Mutational analysis of a nanobody modelled against ribosomal RNA small subunit methyltransferase D

Target sequence, from Alteromonadales: MARLSSRKHSNQSNKSNNGSGQVRIIAGQWRGRKLKVLNSQGLRPTTDRVKETVFNWLSPYLHNSHCLDLFAGSGSLGFEALSRFASFTTFVEKDAQAAKQLKANLQVLELSSEQAKLINQDALQWLKQTPSEAYDIVFIDPPFRCELLAPSCAMLNDNGWLKPDALVYLEFENEANEPQLPANWHCIKEKQAGQVSYRLYQLT

Starting nanobody (VHH) sequence: QVQLQESGGGLVQAGGSLRLSCAASGSVTSKSVMGWYRQAPGKQREFVAISSLDRTNYAGSVKGRFTISRDNAKNTVYLQMNSLEPEDTAVYYCNVFIGRAAYWGQGTQVTVSA

The two are predicted to dock like this:
């Protein structure tokens, strides 16, 4: 009796990323960890390939950084940043049900108030406040067709939320008009995947 | 303990200039992120300028007129304000961001008369 006893484990782990109820942490201290998300959030989850690309761009900057996940949703980007040793992430999420799930995931990862903060508010309203901190890295992935991208970028820049050397990650639809951004923001990385553009900007 | 002390405010006519200073002590270092904010009567405190190492950023309403600078040997941040307008009238606050907190000075009054 001669059978191959080895198992094909890697192929099956990739299939879990297509589930509408989960997001996967790709690298860092929680590599391979899966977090529960709401179905409305997870209808189009960010793929592992997209997260790998974005976090390869960010890798020189992440250690000990202060991050902002401005339209957190599932928190996929903010949690990945913490897994890769960002020192702190603020998650902003308007939807109360999504915020409740984010809070549950903070507890699952045993994140303290020294490592993460959850803000259940509209992002533009929150950005009107006087900042209690300035950020190194900001993720801006707003819901489509809500015209939130340009106002968010302007308020981040003009209201003092960004360190002068900050990096800003943007996601937007290819069909949309080119976003109007602050003049001191310079695109340093760009890629398209399907109908979405992914850009990394640096302030000068 | 962080302490910040602003100075250099005063009364000036429109078109004039002032230079604000903010002396920092305690745990503030040359790597600390420091800035200037202002608050006009009846308004929220608003951003003016921020400095980290050799990089700076400005609110759009002051860009080209105001310059933030820093003397690390004296642990002091400055705001040179040129071409002042009555709309620049406010209490000006120095701040520093350390970790997840902002620390503020007591403020210095700037009044720009027409």
């Amino acid at each position: 009796m001669a059978r191959l006893s080895s198992r094909k484990h890697s192929n099956q782990s990739n299939k879990s990323n297509n589930g509408s109820g989960q997001v996967r942490i790709i690298a860092g201290q929680w590599r391979g960890r899966k977090l529960k998300v709401l179905n409305s959030q997870g209808l189009r989850p960010t793929t592992d390939r997209v997260k790998e690309t974005v976090f390869n761009w960010l890798s020189p900057y992440l250690h000990n950084s202060h991050c902002l996940d401005l339209f957190a949703g599932s928190g996929s980007l903010g949690f990945e940043a913490l897994s890769r040793f960002a020192s702190f992430t603020t998650f902003v999420e308007k939807d109360a049900q999504a915020a409740k799930q984010l809070k549950a995931n903070l507890q699952v990862l045993e994140l303290s108030s020294e490592q993460a903060k959850l803000i259940n508010q509209d992002a533009l309203q929150w950005l009107k406040q006087t900042p209690s901190e300035a950020y190194d890295i900001v993720f801006i992935d707003p819901p489509f067709r809500c015209e939130l991208l340009a106002p968010s970028c302007a308020m981040l820049n003009d209201n003092g939320w960004l360190k002068p050397d900050a990096l800003v990650y943007l996601e937007f639809e290819n069909e949309a008009n080119e976003p109007q951004l602050p003049a001191n923001w310079h695109c340093i990385k760009e890629k398209q995947a399907g109908q979405v553009s992914y850009r990394l900007y640096q302030l000068t | 303990q962080v302490q910040l002390q602003e100075s250099g405010g005063g009364l000036v006519q429109a078109g004039g200039s002032l230079r604000l200073s903010c002396a920092a002590s305690g745990s503030v270092t040359s790597k600390s992120v420091m800035g200037w904010y202002r608050q006009a009567p009846g308004k929220q405190r608003e951003f003016v300028a921020i400095s980290s190492l050799d990089r700076t950023n400005y609110a759009g309403s002051v860009k080209g007129r105001f310059t933030i600078s820093r003397d690390n040997a004296k642990n002091t941040v400055y705001l040179q304000m040129n071409s002042l307008e009555p709309e620049d009238t406010a209490v000006y606050y120095c701040n520093v961001f350390i970790g997840r907190a902002a620390y503020w000075g007591q403020g210095t009054q700037v009044t720009v008369s027409a």

Residues are numbered sequentially along each chain, without an antibody numbering scheme. All structures and outcomes were computed, so statements about binding reflect the predicted quality of an interface and have not been tested by experiment.

The site consisted largely of two target loops, T130 to A134 and the stretch from G160 to D165, together with the helical residues N157 to N159 and a patch formed by F88, S113 and E114. In the starting model, the nanobody's CDR3 lay against the first loop and the patch, while CDR2 and V33 of CDR1 met the second loop. Framework residues Y37, R45, F47 and W104 touched target T130, P131 and D158 to G160. Each variant was made from, and compared with, the best design so far, called the template. Mutations always refer to the nanobody.

(1) S51G, in CDR2, was predicted to diminish binding sharply. The serine had only grazed target P164, yet the variant could not be placed on the target with confidence. So marginal a contact does not explain the loss. Glycine allows much more backbone freedom and may have loosened the start of CDR2.

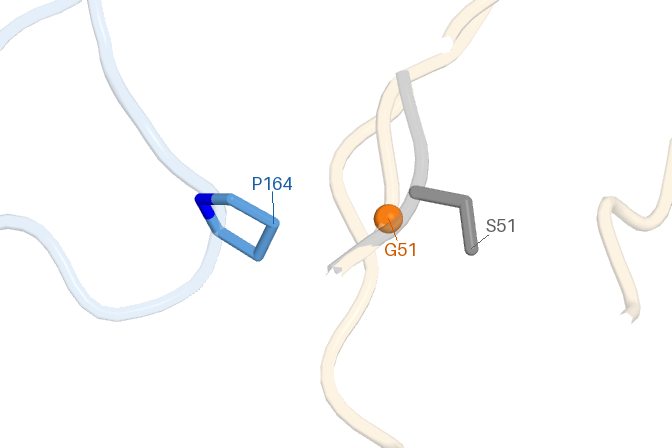
S51G beside target P164, with the old side chain in gray, the new one in orange and target residues in blue. In every panel, a dashed line is a polar contact in that particular model; only those that persist from model to model count as bonds in the text.

(2) The CDR3 pair F97R/A102G ranked far worse and gave no reliable complex. F97 had rested against target S132, E133 and A134, while A102 had packed on S132 and shared a backbone-to-backbone hydrogen bond with it. Replacing a flat ring with a flexible cation, and making the hydrogen-bonded backbone more mobile, could each have disturbed the fit to this loop. Their effects could not be separated.

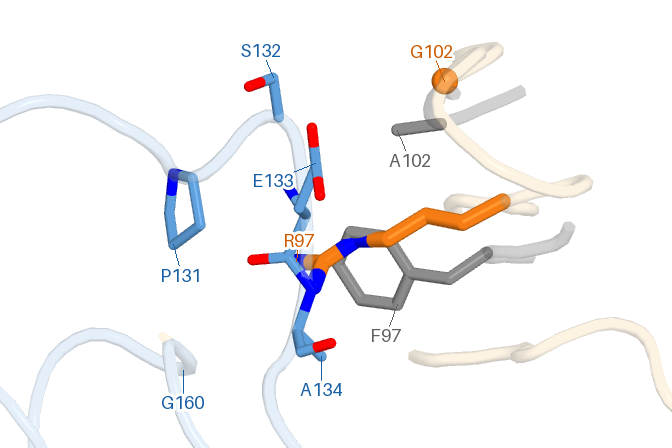
F97R/A102G with target P131, S132, E133, A134 and G160.

(3) For S52P/T56I, both in CDR2, predicted affinity was much lower. S52 had packed against target P164, whereas T56 had been only at the fringe of target P164 and T204. No dependable pose emerged. Proline restricts the backbone and removes its amide hydrogen, so it may have distorted CDR2, although the isoleucine, which replaced a hydroxyl with hydrocarbon, could also have contributed.

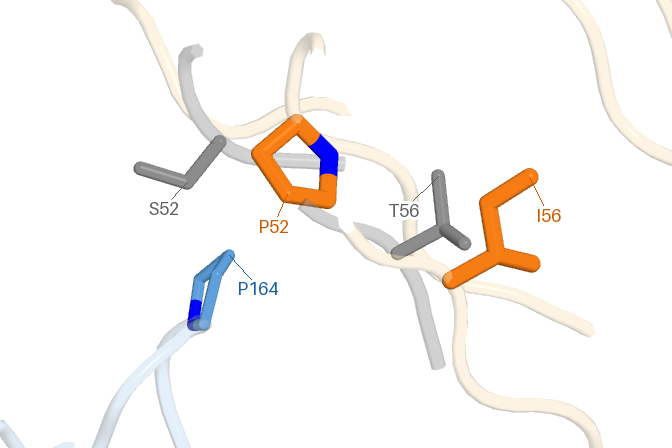
S52P/T56I near target P164.

(4) N57L/A101R was predicted to be deleterious. N57, in CDR2, had formed hydrogen bonds with target N157 and N184, which a leucine side chain cannot do. A101, in CDR3, had made only glancing contact with target S132, and arginine added both bulk and charge there. The variant's placement was uncertain, so the loss of the hydrogen bonds remained a plausible but unisolated cause.

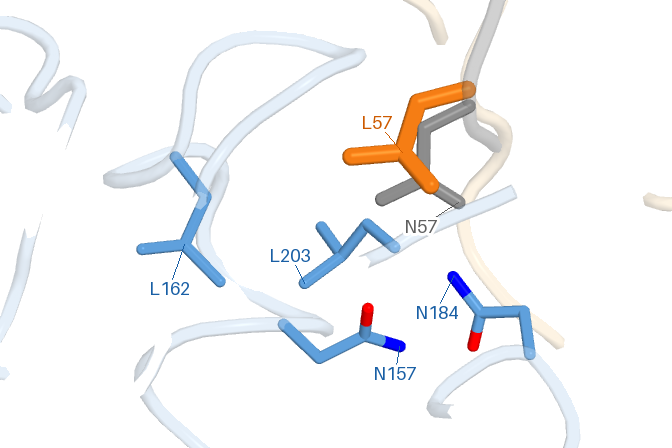
N57L among target N157, L162, N184 and L203.

(5) I50P/S52G ranked far below the template, still the starting design. Both CDR2 residues had packed on target P164, and the model no longer settled on a convincing arrangement. The pair reduced the side-chain surface available to that proline and set a constrained residue close to a very flexible one, which probably altered the shape of CDR2.

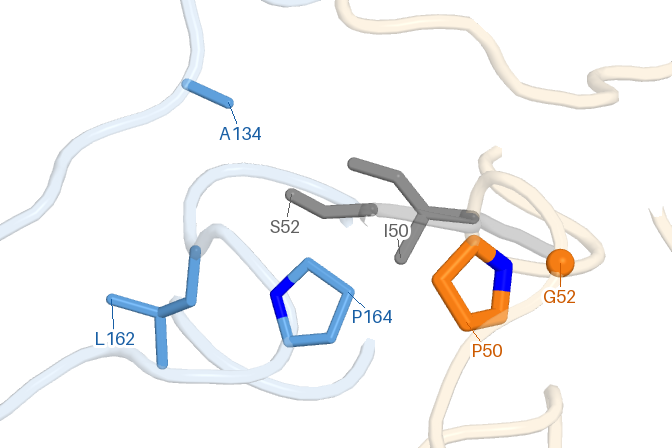
I50P/S52G laid onto the earlier design's pose, with target A134, L162 and P164.

(6) I50Y/R100H was predicted to boost binding and became the template. In CDR2, I50 had packed only on target P164. The larger tyrosine also reached target A134, G160 and L162, spanning both loops, and hydrogen-bonded to the G160 backbone. In CDR3, R100 had packed on target F88 and E114, with a salt bridge to E114 and a hydrogen bond to the S113 backbone. Histidine gave up those polar links but stayed against F88, and it both packed on and hydrogen-bonded to target E133. Its short, polar ring seems suited to a spot between an aromatic and an acidic side chain.

Elsewhere, nanobody N57 gained a hydrogen bond to the backbone of target L162. Framework Y37 lost its packing on target T130 and its hydrogen bond to G160, and framework R45 lost its backbone hydrogen bond to T130. The net gain could not be assigned to either mutation alone.

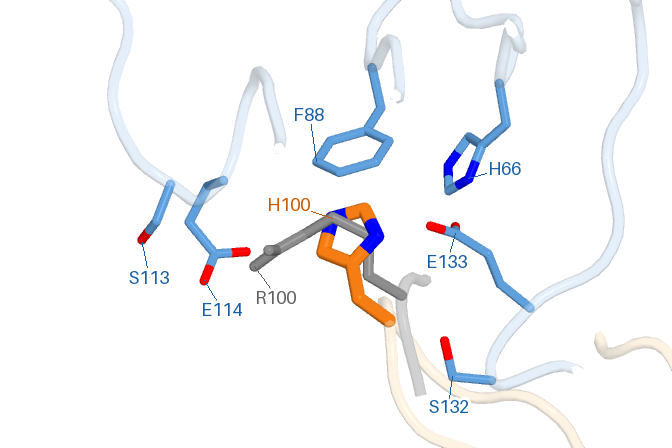
R100H with target H66, F88, S113, E114, S132 and E133.

(7) On the new template, F97H was predicted to be very harmful. The CDR3 phenylalanine now covered the target loop from P131 to A134, and with histidine in its place no trustworthy pose was found. Histidine is also aromatic but is smaller and more polar, which suggested that this loop needed a broad, nonpolar face.

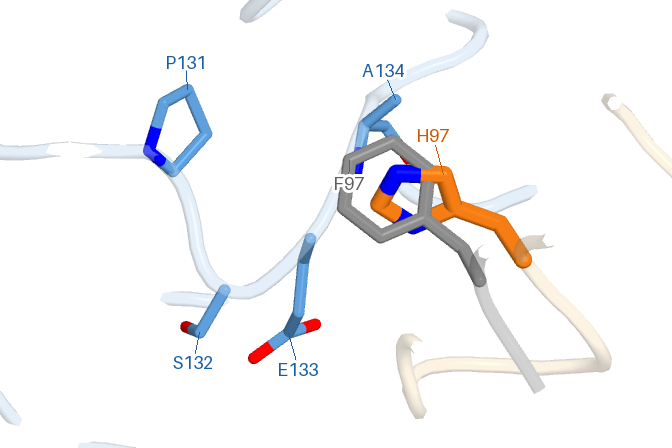
F97H against target P131, S132, E133 and A134.

(8) Predicted affinity fell steeply with R55L. In the template, this CDR2 arginine packed on target P164 and D165 and formed a salt bridge with D165. Leucine offers a hydrocarbon surface but has neither the reach nor the charge to pair with an aspartate. Losing that pairing was the likeliest reason the variant could not be positioned reliably.

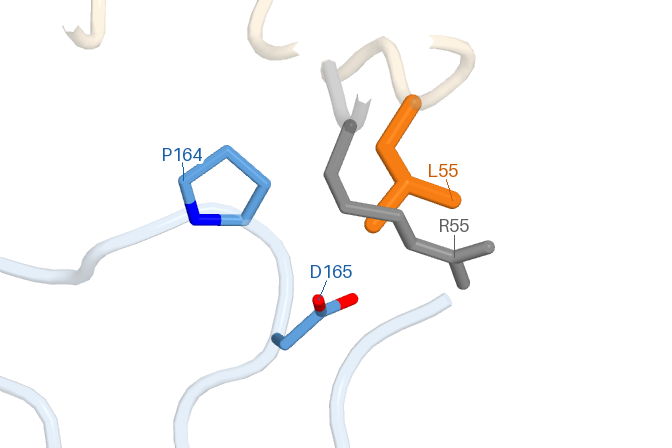
R55L beside target P164 and D165.

(9) F97Q ranked far worse than the template and left the binding mode unresolved. A flexible, polar amide had replaced the ring that lay across target P131 to A134. Together with the histidine variant, this implied that hydrogen-bonding ability was a poor substitute for phenylalanine's packing, even though the target loop includes a serine and a glutamate.

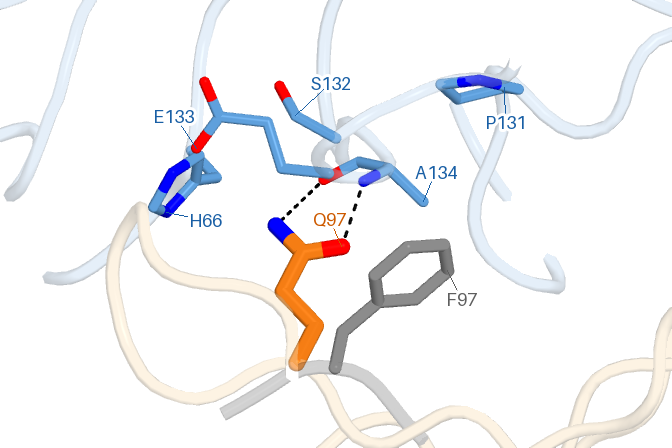
F97Q with target H66, P131, S132, E133 and A134.

(10) S52A was predicted to be strongly deleterious. The serine had packed on target P164 with no hydrogen bond to the target, yet removing just its hydroxyl left no confident model of the complex. The interface contacts offered little explanation. A polar group at this position may have helped to hold CDR2 in shape.

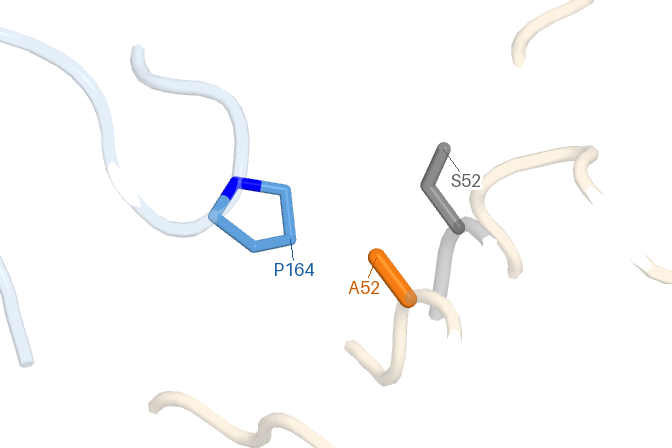
S52A next to target P164.

(11) With N57A, predicted binding was greatly diminished. In this template the asparagine hydrogen-bonded to the backbone of target L162 and packed on P164. Alanine is too short to fill the same space and has no side-chain donor, and the variant lacked a credible pose. As a single mutation, it showed that the model depended on this side chain, though not whether its size or its polarity mattered more.

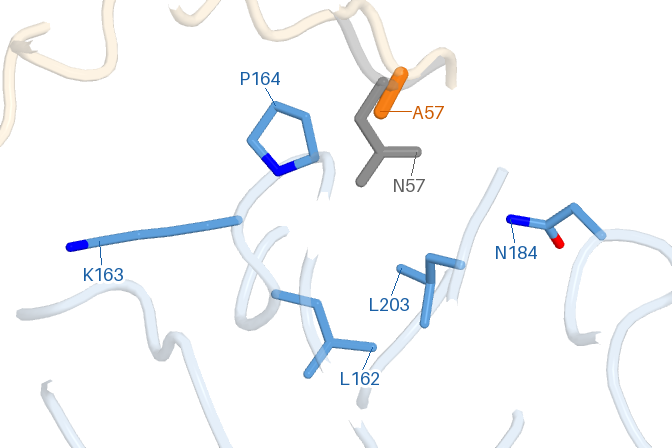
N57A among target L162, K163, P164, N184 and L203.

(12) Y50L ranked better and was carried forward, giving a template with L50 and H100. The tyrosine had packed on target A134, G160, L162 and P164 and hydrogen-bonded to the G160 backbone, whereas leucine only brushed the last three. Framework Y37 regained its hydrogen bond to the backbone of target G160, while nanobody N57 lost its bond to L162. One reading is that the two tyrosines had competed for the same backbone, and that a smaller side chain let Y37 return. More extensive contact at position 50 had not meant a better predicted interface.

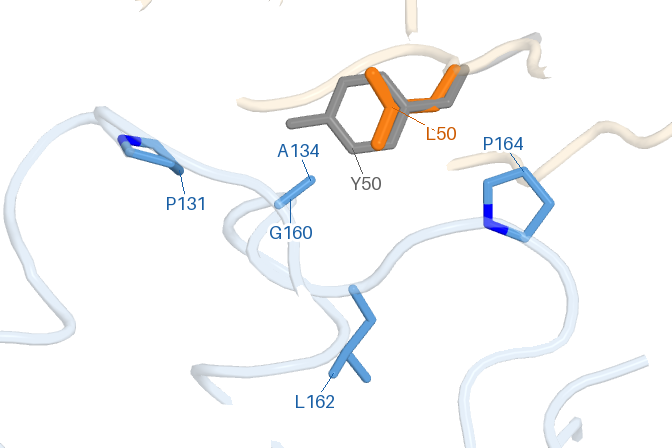
Y50L with target P131, A134, G160, L162 and P164.

(13) N57D/F97H was predicted to be highly deleterious, and its orientation on the target was uncertain. N57 had by now been packing on target P164, and aspartate brought a negative charge to that loop, which also carries D165. F97 had still covered target P131 to A134. Because F97H alone had been very harmful in the prediction for the previous template, it could account for this result, leaving the effect of the aspartate unknown.

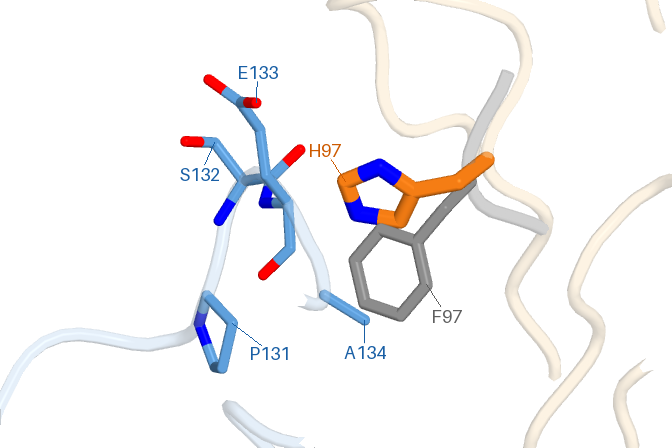
F97H in the variant laid onto the earlier design's pose, with target P131, S132, E133 and A134.

(14) Predicted affinity was far lower for S52Y/H100Y. Y52 kept the serine's contact with target P164 and added K163. Y100, like the histidine, packed on target F88, E114 and E133 and hydrogen-bonded to the E114 backbone. It also reached target H66 but lost the hydrogen bond to E133. That loss, or the strain of accommodating two larger rings, may have outweighed the added packing, but neither mutation was tested alone.

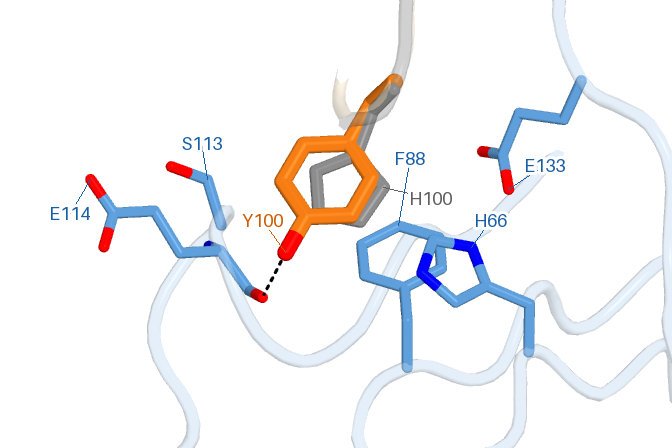
H100Y with target H66, F88, S113, E114 and E133.

(15) A102Y ranked much worse and yielded no reliable structure of the complex. The CDR3 alanine had packed on target S132, close enough for their backbones to hydrogen-bond. Tyrosine could in principle form the same bond, so its bulk was the more probable obstacle, preventing the two chains from approaching as closely.

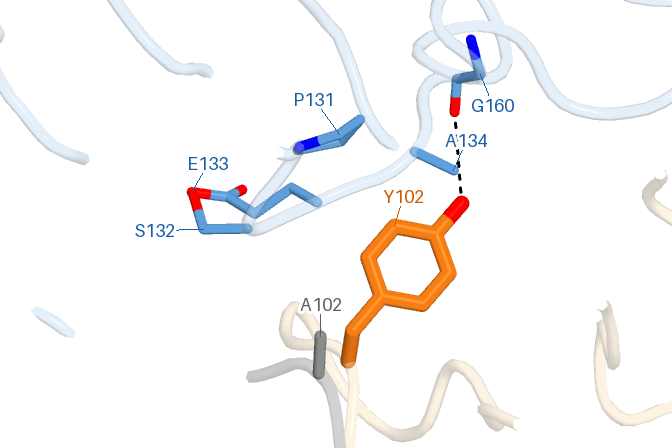
A102Y near target P131, S132, E133, A134 and G160.

(16) S52Q was predicted to be beneficial and joined L50 and H100 in the template. Glutamine packed on target P164 just as serine had, so the contacts did not explain the gain. Its longer side chain may have covered the proline better while retaining a polar end. This would fit the poor prediction for alanine and be compatible with the proline, glycine and bulky tyrosine variants, although those three each carried a second mutation.

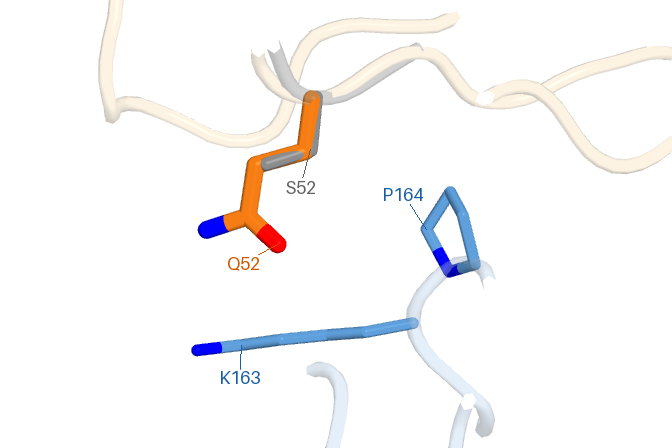
S52Q beside target K163 and P164.

(17) S51V was predicted to be neutral and was not retained. Valine, like serine, made only faint contact with target P164. The hydroxyl therefore appeared dispensable, consistent with the idea that glycine had fared badly through its effect on the backbone.

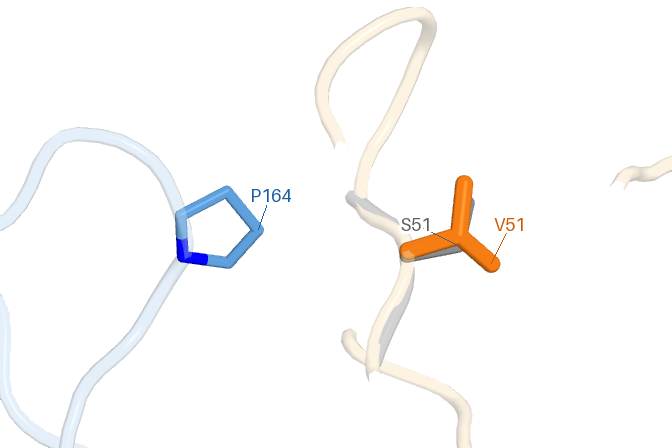
S51V near target P164.

(18) S51V/T56S ranked about level with the template, which was kept. Both CDR2 positions remained at the margin of target P164 before and after mutation. Framework Y37 recovered its packing on target T130 without an evident benefit. Since S51V alone had been predicted to be harmless, removing the methyl group of T56 also seemed to matter little.

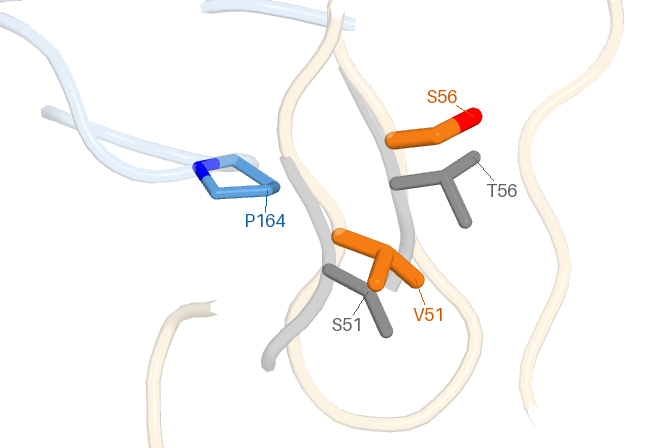
S51V/T56S near target P164.

The best design overall was variant 16, which differed from the start by I50L/S52Q/R100H. It ranked far better than the starting nanobody, and its interface was predicted with confidence.

Final nanobody sequence: QVQLQESGGGLVQAGGSLRLSCAASGSVTSKSVMGWYRQAPGKQREFVALSQLDRTNYAGSVKGRFTISRDNAKNTVYLQMNSLEPEDTAVYYCNVFIGHAAYWGQGTQVTVSA

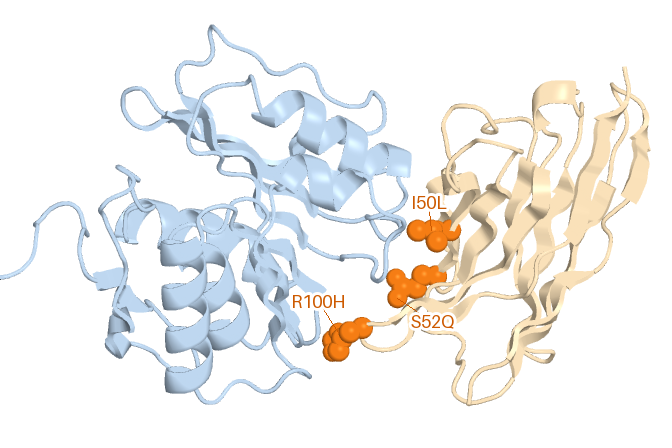
The whole final complex, with the target in pale blue, the nanobody in pale orange and the side chains that differ from the start as orange spheres.

The predictions favored a binder that held both target loops. In CDR3, they favored a nonpolar aromatic ring at position 97 across target P131 to A134, and a small alanine at 102 whose backbone paired with target S132. Histidine at 100, against target F88 and E114 and hydrogen-bonded to E133, was part of every improved design, although its contribution was never isolated. In CDR2, they favored glutamine at 52 and asparagine at 57 against target P164, a positively charged arginine at 55 to pair with target D165, and leucine over tyrosine at 50, apparently leaving the backbone of target G160 to framework Y37. Nanobody V33, F47 and W104, none of which was varied, completed the interface on target K163, D158 to G160 and T130, respectively.

Conservative changes at nanobody positions 51 and 56 were tolerated. The predictions argued against polar replacements for F97, a bulky residue at 102, loss of the arginine at 55, alanine at 52 or 57, and glycine at 51. With less certainty, because they appeared only in pairs, they also disfavored proline or glycine at 50 and 52 as tested, and tyrosines placed together at 52 and 100.